Scientist: The target is a DUF4377 domain-containing protein from Sphingomonadales.

Target sequence: MRPAIFMAALLAACTPASAPSAEDLAIAIGVDVGMLRHVRCERVPNDPTEFVCRYQQRAGADWTHMEAVAARNGMRWVLIDTPGKPD

Starting binder: DDEAIEALEEDYQRYRQYAKREIIYLQEQLDRIVRYYRRNRRRGRKSARDARLIYRIYIALRRQYIALRKQSKSIRRSFRALLRRWRRRQRQQ

The predicted pose of the binder on its target:
């Protein structure tokens, strides 16, 4: 076992969390990723563990503008605020 | 009143951390209940009474989880609206 591989794995594990993907958000919401489009997530300035996500969710033949707040919990994303229309 | 806004912001931040912690905890408990149900179902160790009890506990916790997320959203939006109004008033003075 090479020390460089072990050190690289530890450094990768310390990489700061990135925004949730559309797939991550779909799982957190409990819908298929095809029900979402134009997903954009931005870090909350005062809390590096939270992201405000704006997206469109399919509603029949139409798409509804939505906003949700998600936080990372291990390998999953948790909705902190209930999804709803943007403020 | 500037002192009132600063105190309210401090209270809001305390609430935000509490809500996030509790929401994450509730989701973890809901996940544990689902895993427990699936494990015992596969091993054939579940009775009808146990299944009914597990379902009732799950539903109660799920209701708390959903209610807390709704409260968190309402409070966050109210606080942001208050801050926008206060900042607008400060610029006009």
């Amino acid at each position: 076992m090479r020390p460089a591989i072990f050190m690289a794995a530890l450094l990768a594990a310390c990489t700061p969390a990135s925004a949730p993907s559309a797939e991550d958000l779909a799982i957190a919401i409990g819908v298929d990723v095809g029900m979402l489009r134009h997903v954009r997530c931005e870090r909350v300035p005062n809390d590096p563990t939270e992201f405000v996500c704006r997206y469109q969710q399919r509603a029949g033949a139409d798409w509804t503008h939505m906003e949700a707040v998600a936080a990372r919990n291990g390998m999953r994303w948790v909705l902190i605020d209930t999804p709803g229309k943007p403020d | 009143d500037d002192e009132a806004i600063e105190a309210l912001e401090e209270d809001y931040q305390r609430y935000r951390q509490y809500a996030k912690r509790e929401i994450i905890y509730l989701q973890e408990q809901l996940d544990r209940i689902v895993r427990y149900y699936r494990r015992n179902r596969r091993r054939g160790r579940k009775s009808a009474r146990d299944a009914r009890l597990i379902y009732r506990i799950y539903i109660a916790l799920r209701r708390q989880y959903i209610a807390l997320r709704k409260q968190s959203k309402s409070i966050r939006r109210s606080f942001r609206a208050l801050l926008r109004r206060w900042r607008r008033r400060q610029r006009q003075q």

Colleague: All structures and binding effects here are computed predictions, presumably reasonable guesses, and none is measured.

Scientist: In the first trial, what do the binder substitutions isoleucine 23 to tryptophan and tyrosine 65 to serine do to affinity?

Colleague: They lower predicted affinity sharply. Ile23 rests against the target's Ile80, Tyr65 grazes the target's Leu79, and the variant has no reliable placement. Tryptophan may be too bulky, but either substitution could be responsible. The starting design remains the template.

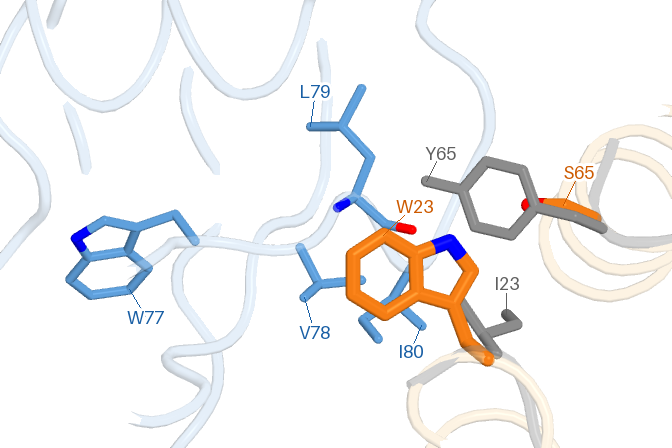
Isoleucine 23 to tryptophan and tyrosine 65 to serine, overlaid on the earlier pose near target Leu79 and Ile80, with old side chains gray, new ones orange and target residues blue. Here and below, any dashes link polar atoms that lie close in one sampled model; the description keeps to bonds found in a majority of the models.

Scientist: Can you tell me whether glutamate 28 to aspartate improves or worsens binding?

Colleague: Neither; the prediction looks neutral. The shorter acid keeps the hydrogen bond to target Asn73 and adds a salt bridge to target Arg76, while binder Lys20 stops packing against target Glu50. These changes may cancel out, and the template stays.

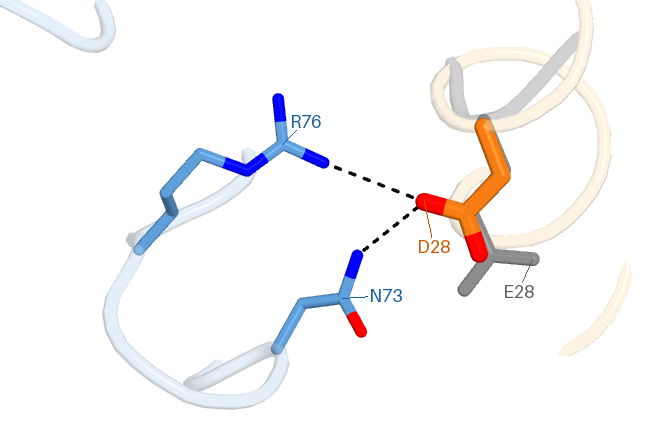
Glutamate 28 to aspartate, with target Asn73 and Arg76.

Scientist: With isoleucine 23 to phenylalanine and aspartate 31 to glutamate, is binding stronger or weaker?

Colleague: Much weaker, as modelled. The template's Ile23 packs against target Ile80 and its Asp31 pairs with target Arg76, but this variant finds no convincing position. Glutamate preserves the charge, so I suspect another aromatic ring fitting poorly at 23, though that isn't isolated.

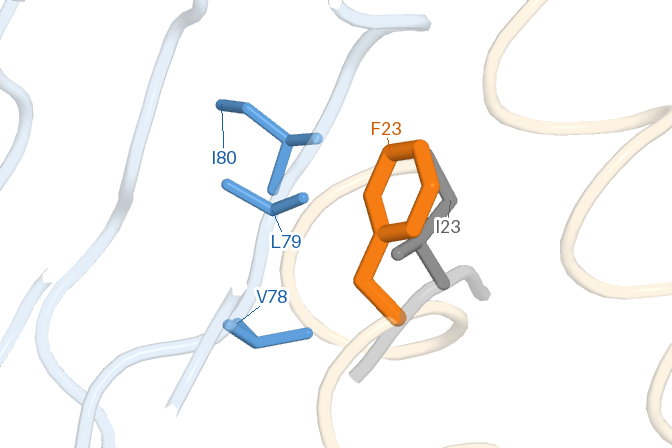
Isoleucine 23 to phenylalanine, with target Val78, Leu79 and Ile80.

Scientist: Do lysine 20 to leucine and glutamate 28 to isoleucine reduce binding?

Colleague: Yes, predicted binding drops steeply, and the pose becomes uncertain. Lys20 forms a salt bridge with target Asp47 and a hydrogen bond with target Thr49, while Glu28 hydrogen-bonds to target Asn73. Hydrocarbon side chains can supply none of these, which may explain the loss.

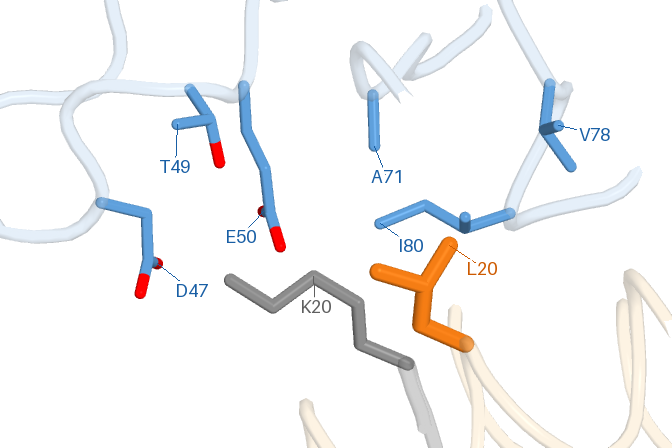
Lysine 20 to leucine, with target Asp47, Thr49, Glu50 and Ile80.

Scientist: Is this binder improved by isoleucine 24 to aspartate?

Colleague: It appears not; computed binding is far worse, with no dependable pose. Ile24, on the first helix, lies against target Asn73 and Val78. Aspartate probably removes useful nonpolar surface and puts a charge where shedding water is costly.

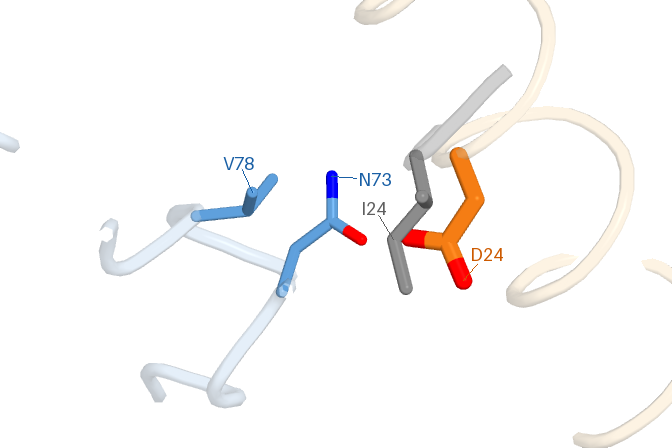
Isoleucine 24 to aspartate, overlaid on the earlier pose beside target Asn73 and Val78.

Scientist: What do arginine 69 to tryptophan and lysine 73 to methionine do to affinity?

Colleague: They lower it greatly in the prediction. On the second helix, Arg69 leans on target Leu79, and Lys73 lies along target Asp81 and Thr82, hydrogen-bonding to the latter's backbone. The variant has no trustworthy placement. Crowding at 69 or the lost amine at 73 could each contribute.

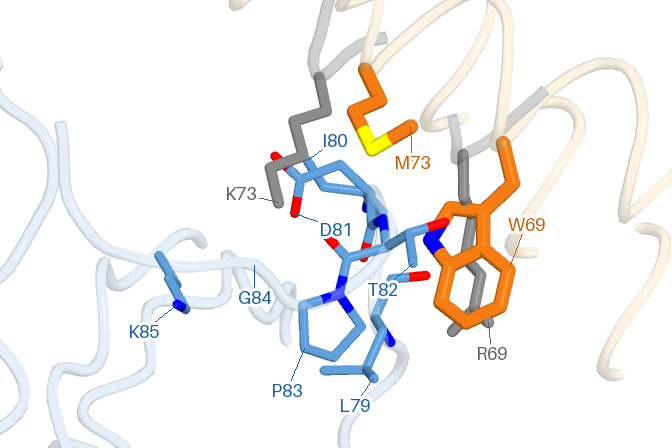
Arginine 69 to tryptophan and lysine 73 to methionine, along target Leu79 through Lys85.

Scientist: Do isoleucine 24 to asparagine and arginine 69 to phenylalanine improve or worsen binding?

Colleague: They are predicted to worsen it severely. Their old contacts, with target Asn73, Val78 and Leu79, give way to an uncertain pose. A small polar residue at 24 and a ring at 69 both echo earlier losses, so I can't separate them.

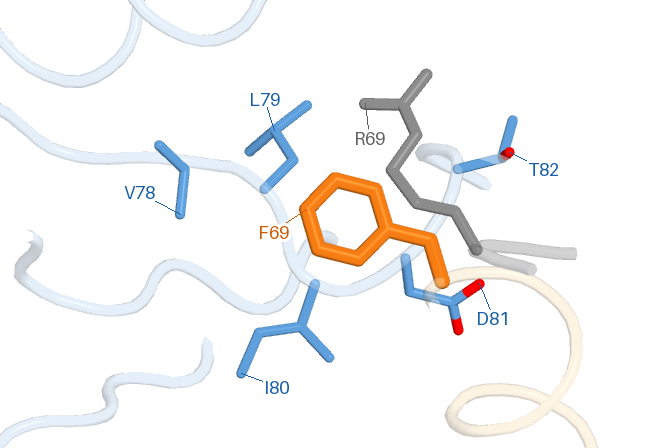
Arginine 69 to phenylalanine, beside target Val78 through Thr82.

Scientist: Pick the word for glutamine 27 to aspartate: stronger or weaker binding?

Colleague: Stronger, by prediction. Gln27 only packs against target Val78; aspartate keeps that contact and adds a salt bridge to target Arg76. Binder Lys70 and Ser72 also gain hydrogen bonds to target Thr82 and Ile80, respectively. The new charge pair is the likeliest explanation, and this becomes the template.

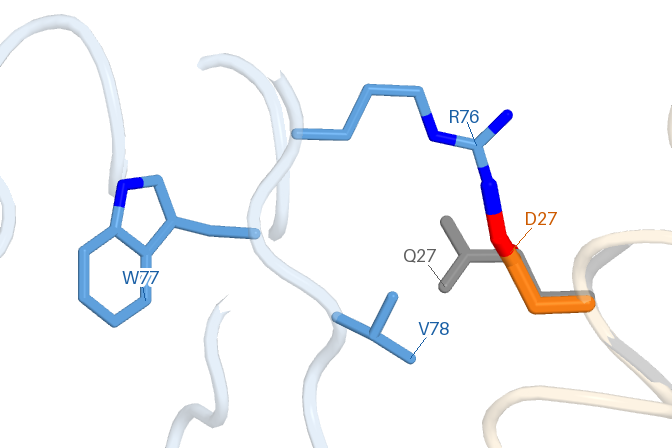
Glutamine 27 to aspartate, with target Arg76, Trp77 and Val78.

Scientist: Do lysine 20 to arginine and isoleucine 24 to phenylalanine reduce binding?

Colleague: No, they increase predicted binding. Phe24 keeps isoleucine's contacts with target Asn73 and Val78 and spreads onto Ala71, Arg72 and Ile80. Arg20 retains the salt bridge to target Glu50 but gives up those lysine contacts that involve target Asp47, Thr49 and Ala71. The ring's broader coverage plausibly helps, though the substitutions come together. Both enter the template.

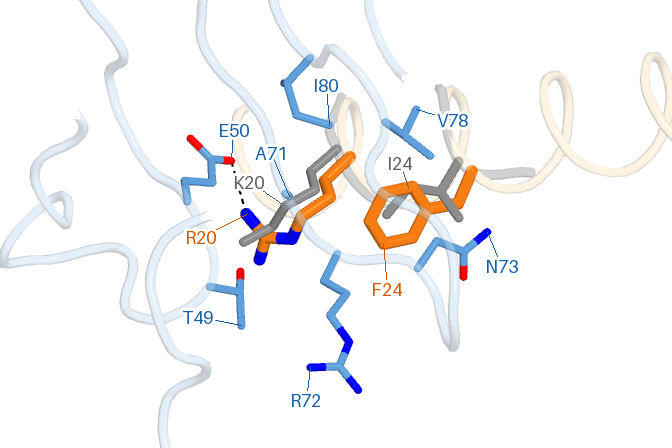
Lysine 20 to arginine and isoleucine 24 to phenylalanine, with target Glu50, Ala71, Asn73, Val78 and Ile80.

Scientist: Is the binder improved by glutamine 13 to histidine and phenylalanine 24 to leucine?

Colleague: It appears not; modelled binding worsens. Gln13 only brushes target Asn46, and histidine makes no lasting contact. Leu24 reaches just Asn73 and Val78 on the target, and binder Glu28 loses its hydrogen bond to that asparagine. The smaller footprint at 24 seems the likelier cause.

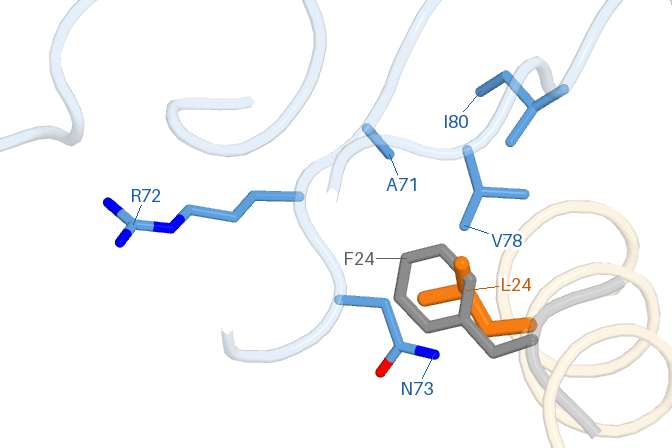
Phenylalanine 24 to leucine, with target Ala71, Arg72, Asn73, Val78 and Ile80.

Scientist: What does arginine 77 to lysine do to affinity?

Colleague: It lowers the predicted affinity. Arg77 touches three target residues: Glu67 through a salt bridge, Lys85 through a backbone hydrogen bond, and Asp87 through packing. Lysine makes only a salt bridge to that aspartate. Arginine's longer, forked end apparently connects partners that a single amine cannot.

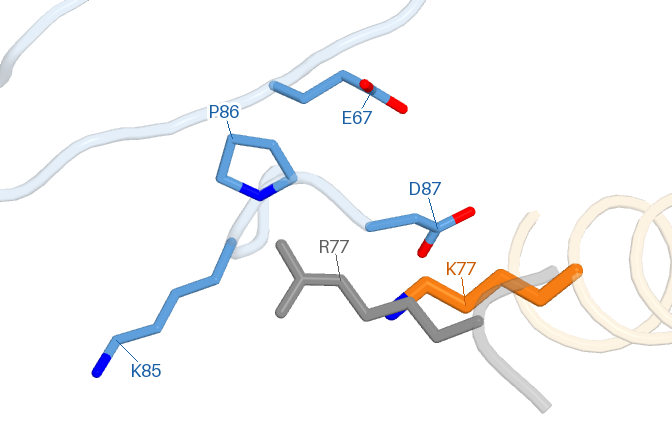
Arginine 77 to lysine, with target Glu67, Lys85 and Asp87.

Scientist: Can you tell me whether phenylalanine 24 to leucine plus lysine 73 to leucine improves or worsens binding?

Colleague: The pair worsens computed binding considerably. Leu24 again covers less of the target. Leu73 still packs against target Asp81 and Thr82, but removes a positive charge beside that acid, which may add to the cost. New salt bridges from binder Arg76 and Arg77 evidently don't compensate.

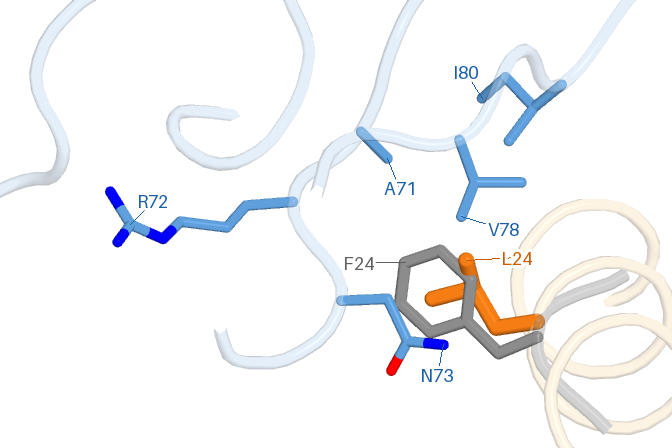
Phenylalanine 24 to leucine, beside target Ala71, Asn73, Val78 and Ile80.

Scientist: And phenylalanine 24 to leucine with lysine 73 to phenylalanine: stronger or weaker?

Colleague: Far weaker, in the prediction. Phe73 keeps lysine's packing and extends to target Gly84, while Leu24 loses the same contacts as before. Extra nonpolar surface at 73 doesn't rescue the design, perhaps because this target loop suits a polar, positive partner.

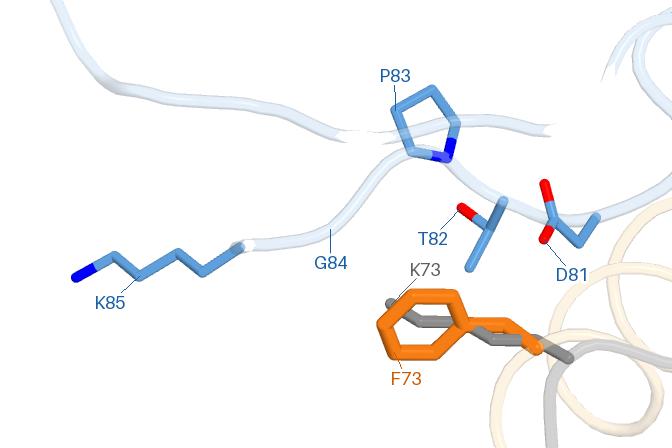
Lysine 73 to phenylalanine, along target Asp81 through Lys85.

Scientist: Do aspartate 31 to glutamate and arginine 69 to alanine reduce binding?

Colleague: No, predicted binding rises, and both join the template. The direct contacts don't explain it: Glu31 trades a salt bridge with target Arg76 for packing, and Ala69 only skims target Leu79 through Thr82, where arginine packs. However, binder Asp27, Tyr65 and Lys73 gain hydrogen bonds to target Asn73, Leu79 and Asp81, respectively. A small residue at 69 may let the helices settle better.

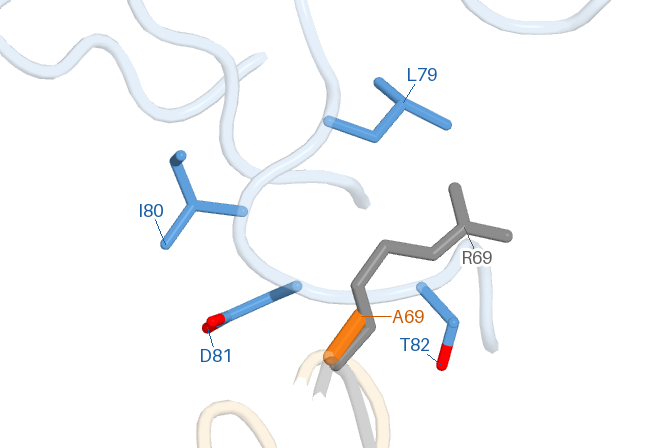
Arginine 69 to alanine, with target Leu79 through Thr82.

Scientist: Is the binder improved by arginine 76 to lysine and arginine 77 to asparagine?

Colleague: It appears not; expected binding falls a long way. Lys76 keeps the salt bridge to target Glu67 and adds one to Asp81, but leaves target Val69. Asn77 loses arginine's links to target Glu67 and Lys85 and hardly reaches Asp87. Binder Arg16, Ser72 and Lys73 also lose bonds to target Asp81. Since even lysine costs something at 77, asparagine probably contributes.

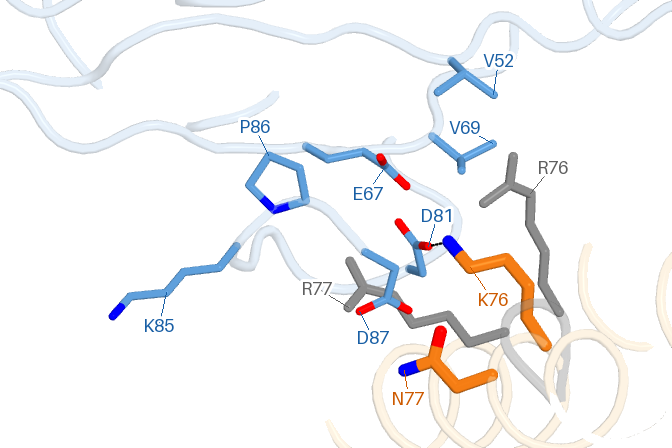
Arginine 76 to lysine and arginine 77 to asparagine, with target Glu67, Val69, Asp81 and Asp87.

Scientist: What do glutamate 28 to aspartate and tyrosine 65 to glutamine do to affinity?

Colleague: They raise it, as modelled, and both go into the template. Glu28 now scarcely meets target Asn73, whereas aspartate hydrogen-bonds to it and pairs with target Arg76. Gln65 gives up tyrosine's hydrogen bond to the target's Leu79 backbone, while binder Ala69 gains contacts with target Asp81 and Thr82. Asp28 alone looks neutral in the starting design, so the gain may depend on Gln65 or the changed surroundings.

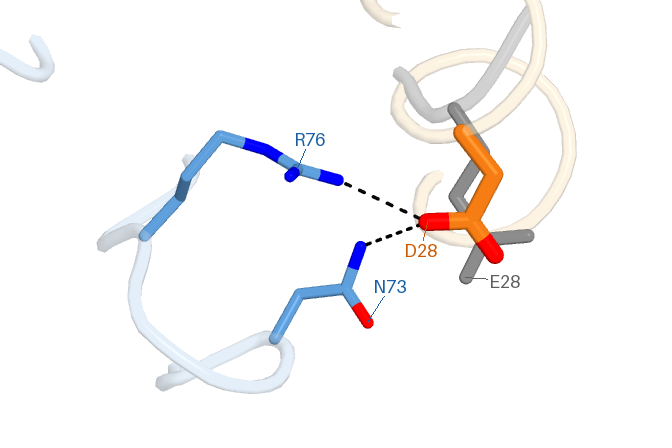
Glutamate 28 to aspartate, beside target Asn73 and Arg76.

Scientist: Do arginine 20 to proline and aspartate 27 to phenylalanine improve or worsen binding?

Colleague: They worsen predicted binding drastically, leaving no credible pose. In this template, Arg20 pairs with target Asp47 and Glu50, and Asp27 bonds to target Asn73 and Arg76. Both charges disappear, and proline may also distort the helix.

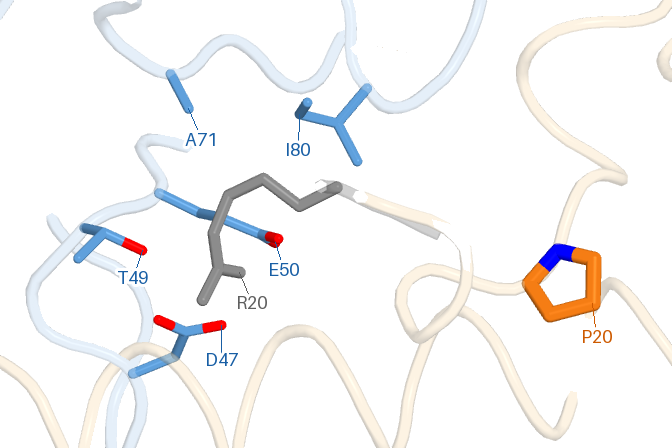
Arginine 20 to proline, overlaid on the earlier pose near target Asp47, Thr49 and Glu50.

Scientist: Which design is best overall?

Colleague: The current template, carrying Arg20, Phe24, Asp27, Asp28, Glu31, Gln65 and Ala69. Its predicted binding is far better than the starting design's, and its interface is modelled with confidence.

Final sequence: DDEAIEALEEDYQRYRQYARREIFYLDDQLERIVRYYRRNRRRGRKSARDARLIYRIYIALRRQQIALAKQSKSIRRSFRALLRRWRRRQRQQ

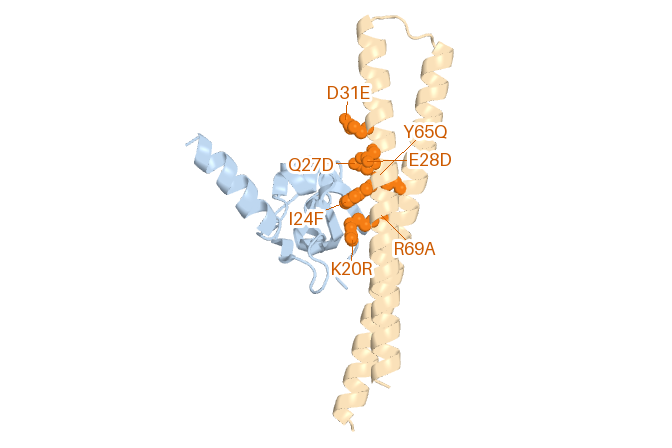
The whole final complex, with the target pale blue, the binder pale orange and side chains that differ from the start as orange spheres.

Scientist: What does this target want from a binder?

Colleague: On the first helix, the predictions favor a nonpolar center with complementary charges on either side. Binder Ile23 covers target Ile80, and Phe24 covers target Ala71 through Asn73 and Val78. Binder Arg16 and Arg20 face the target's acids Asp47, Glu50 and Asp81, while binder Asp27 and Asp28 meet target Asn73 and Arg76.

On the second helix, they favor alanine at 69, with Ser72 and Lys73 hydrogen-bonding along target Ile80 through Pro83. Binder arginines 76, 77, 80 and 84 face the region around target Glu67 and Asp87.

The clearest things to avoid are aspartate at 24 and lysine in place of arginine at 77. On evidence from paired substitutions only, the predictions also disfavor rings at 23 or 69, leucine or asparagine at 24, and removing the charge at 20, 27 or 73.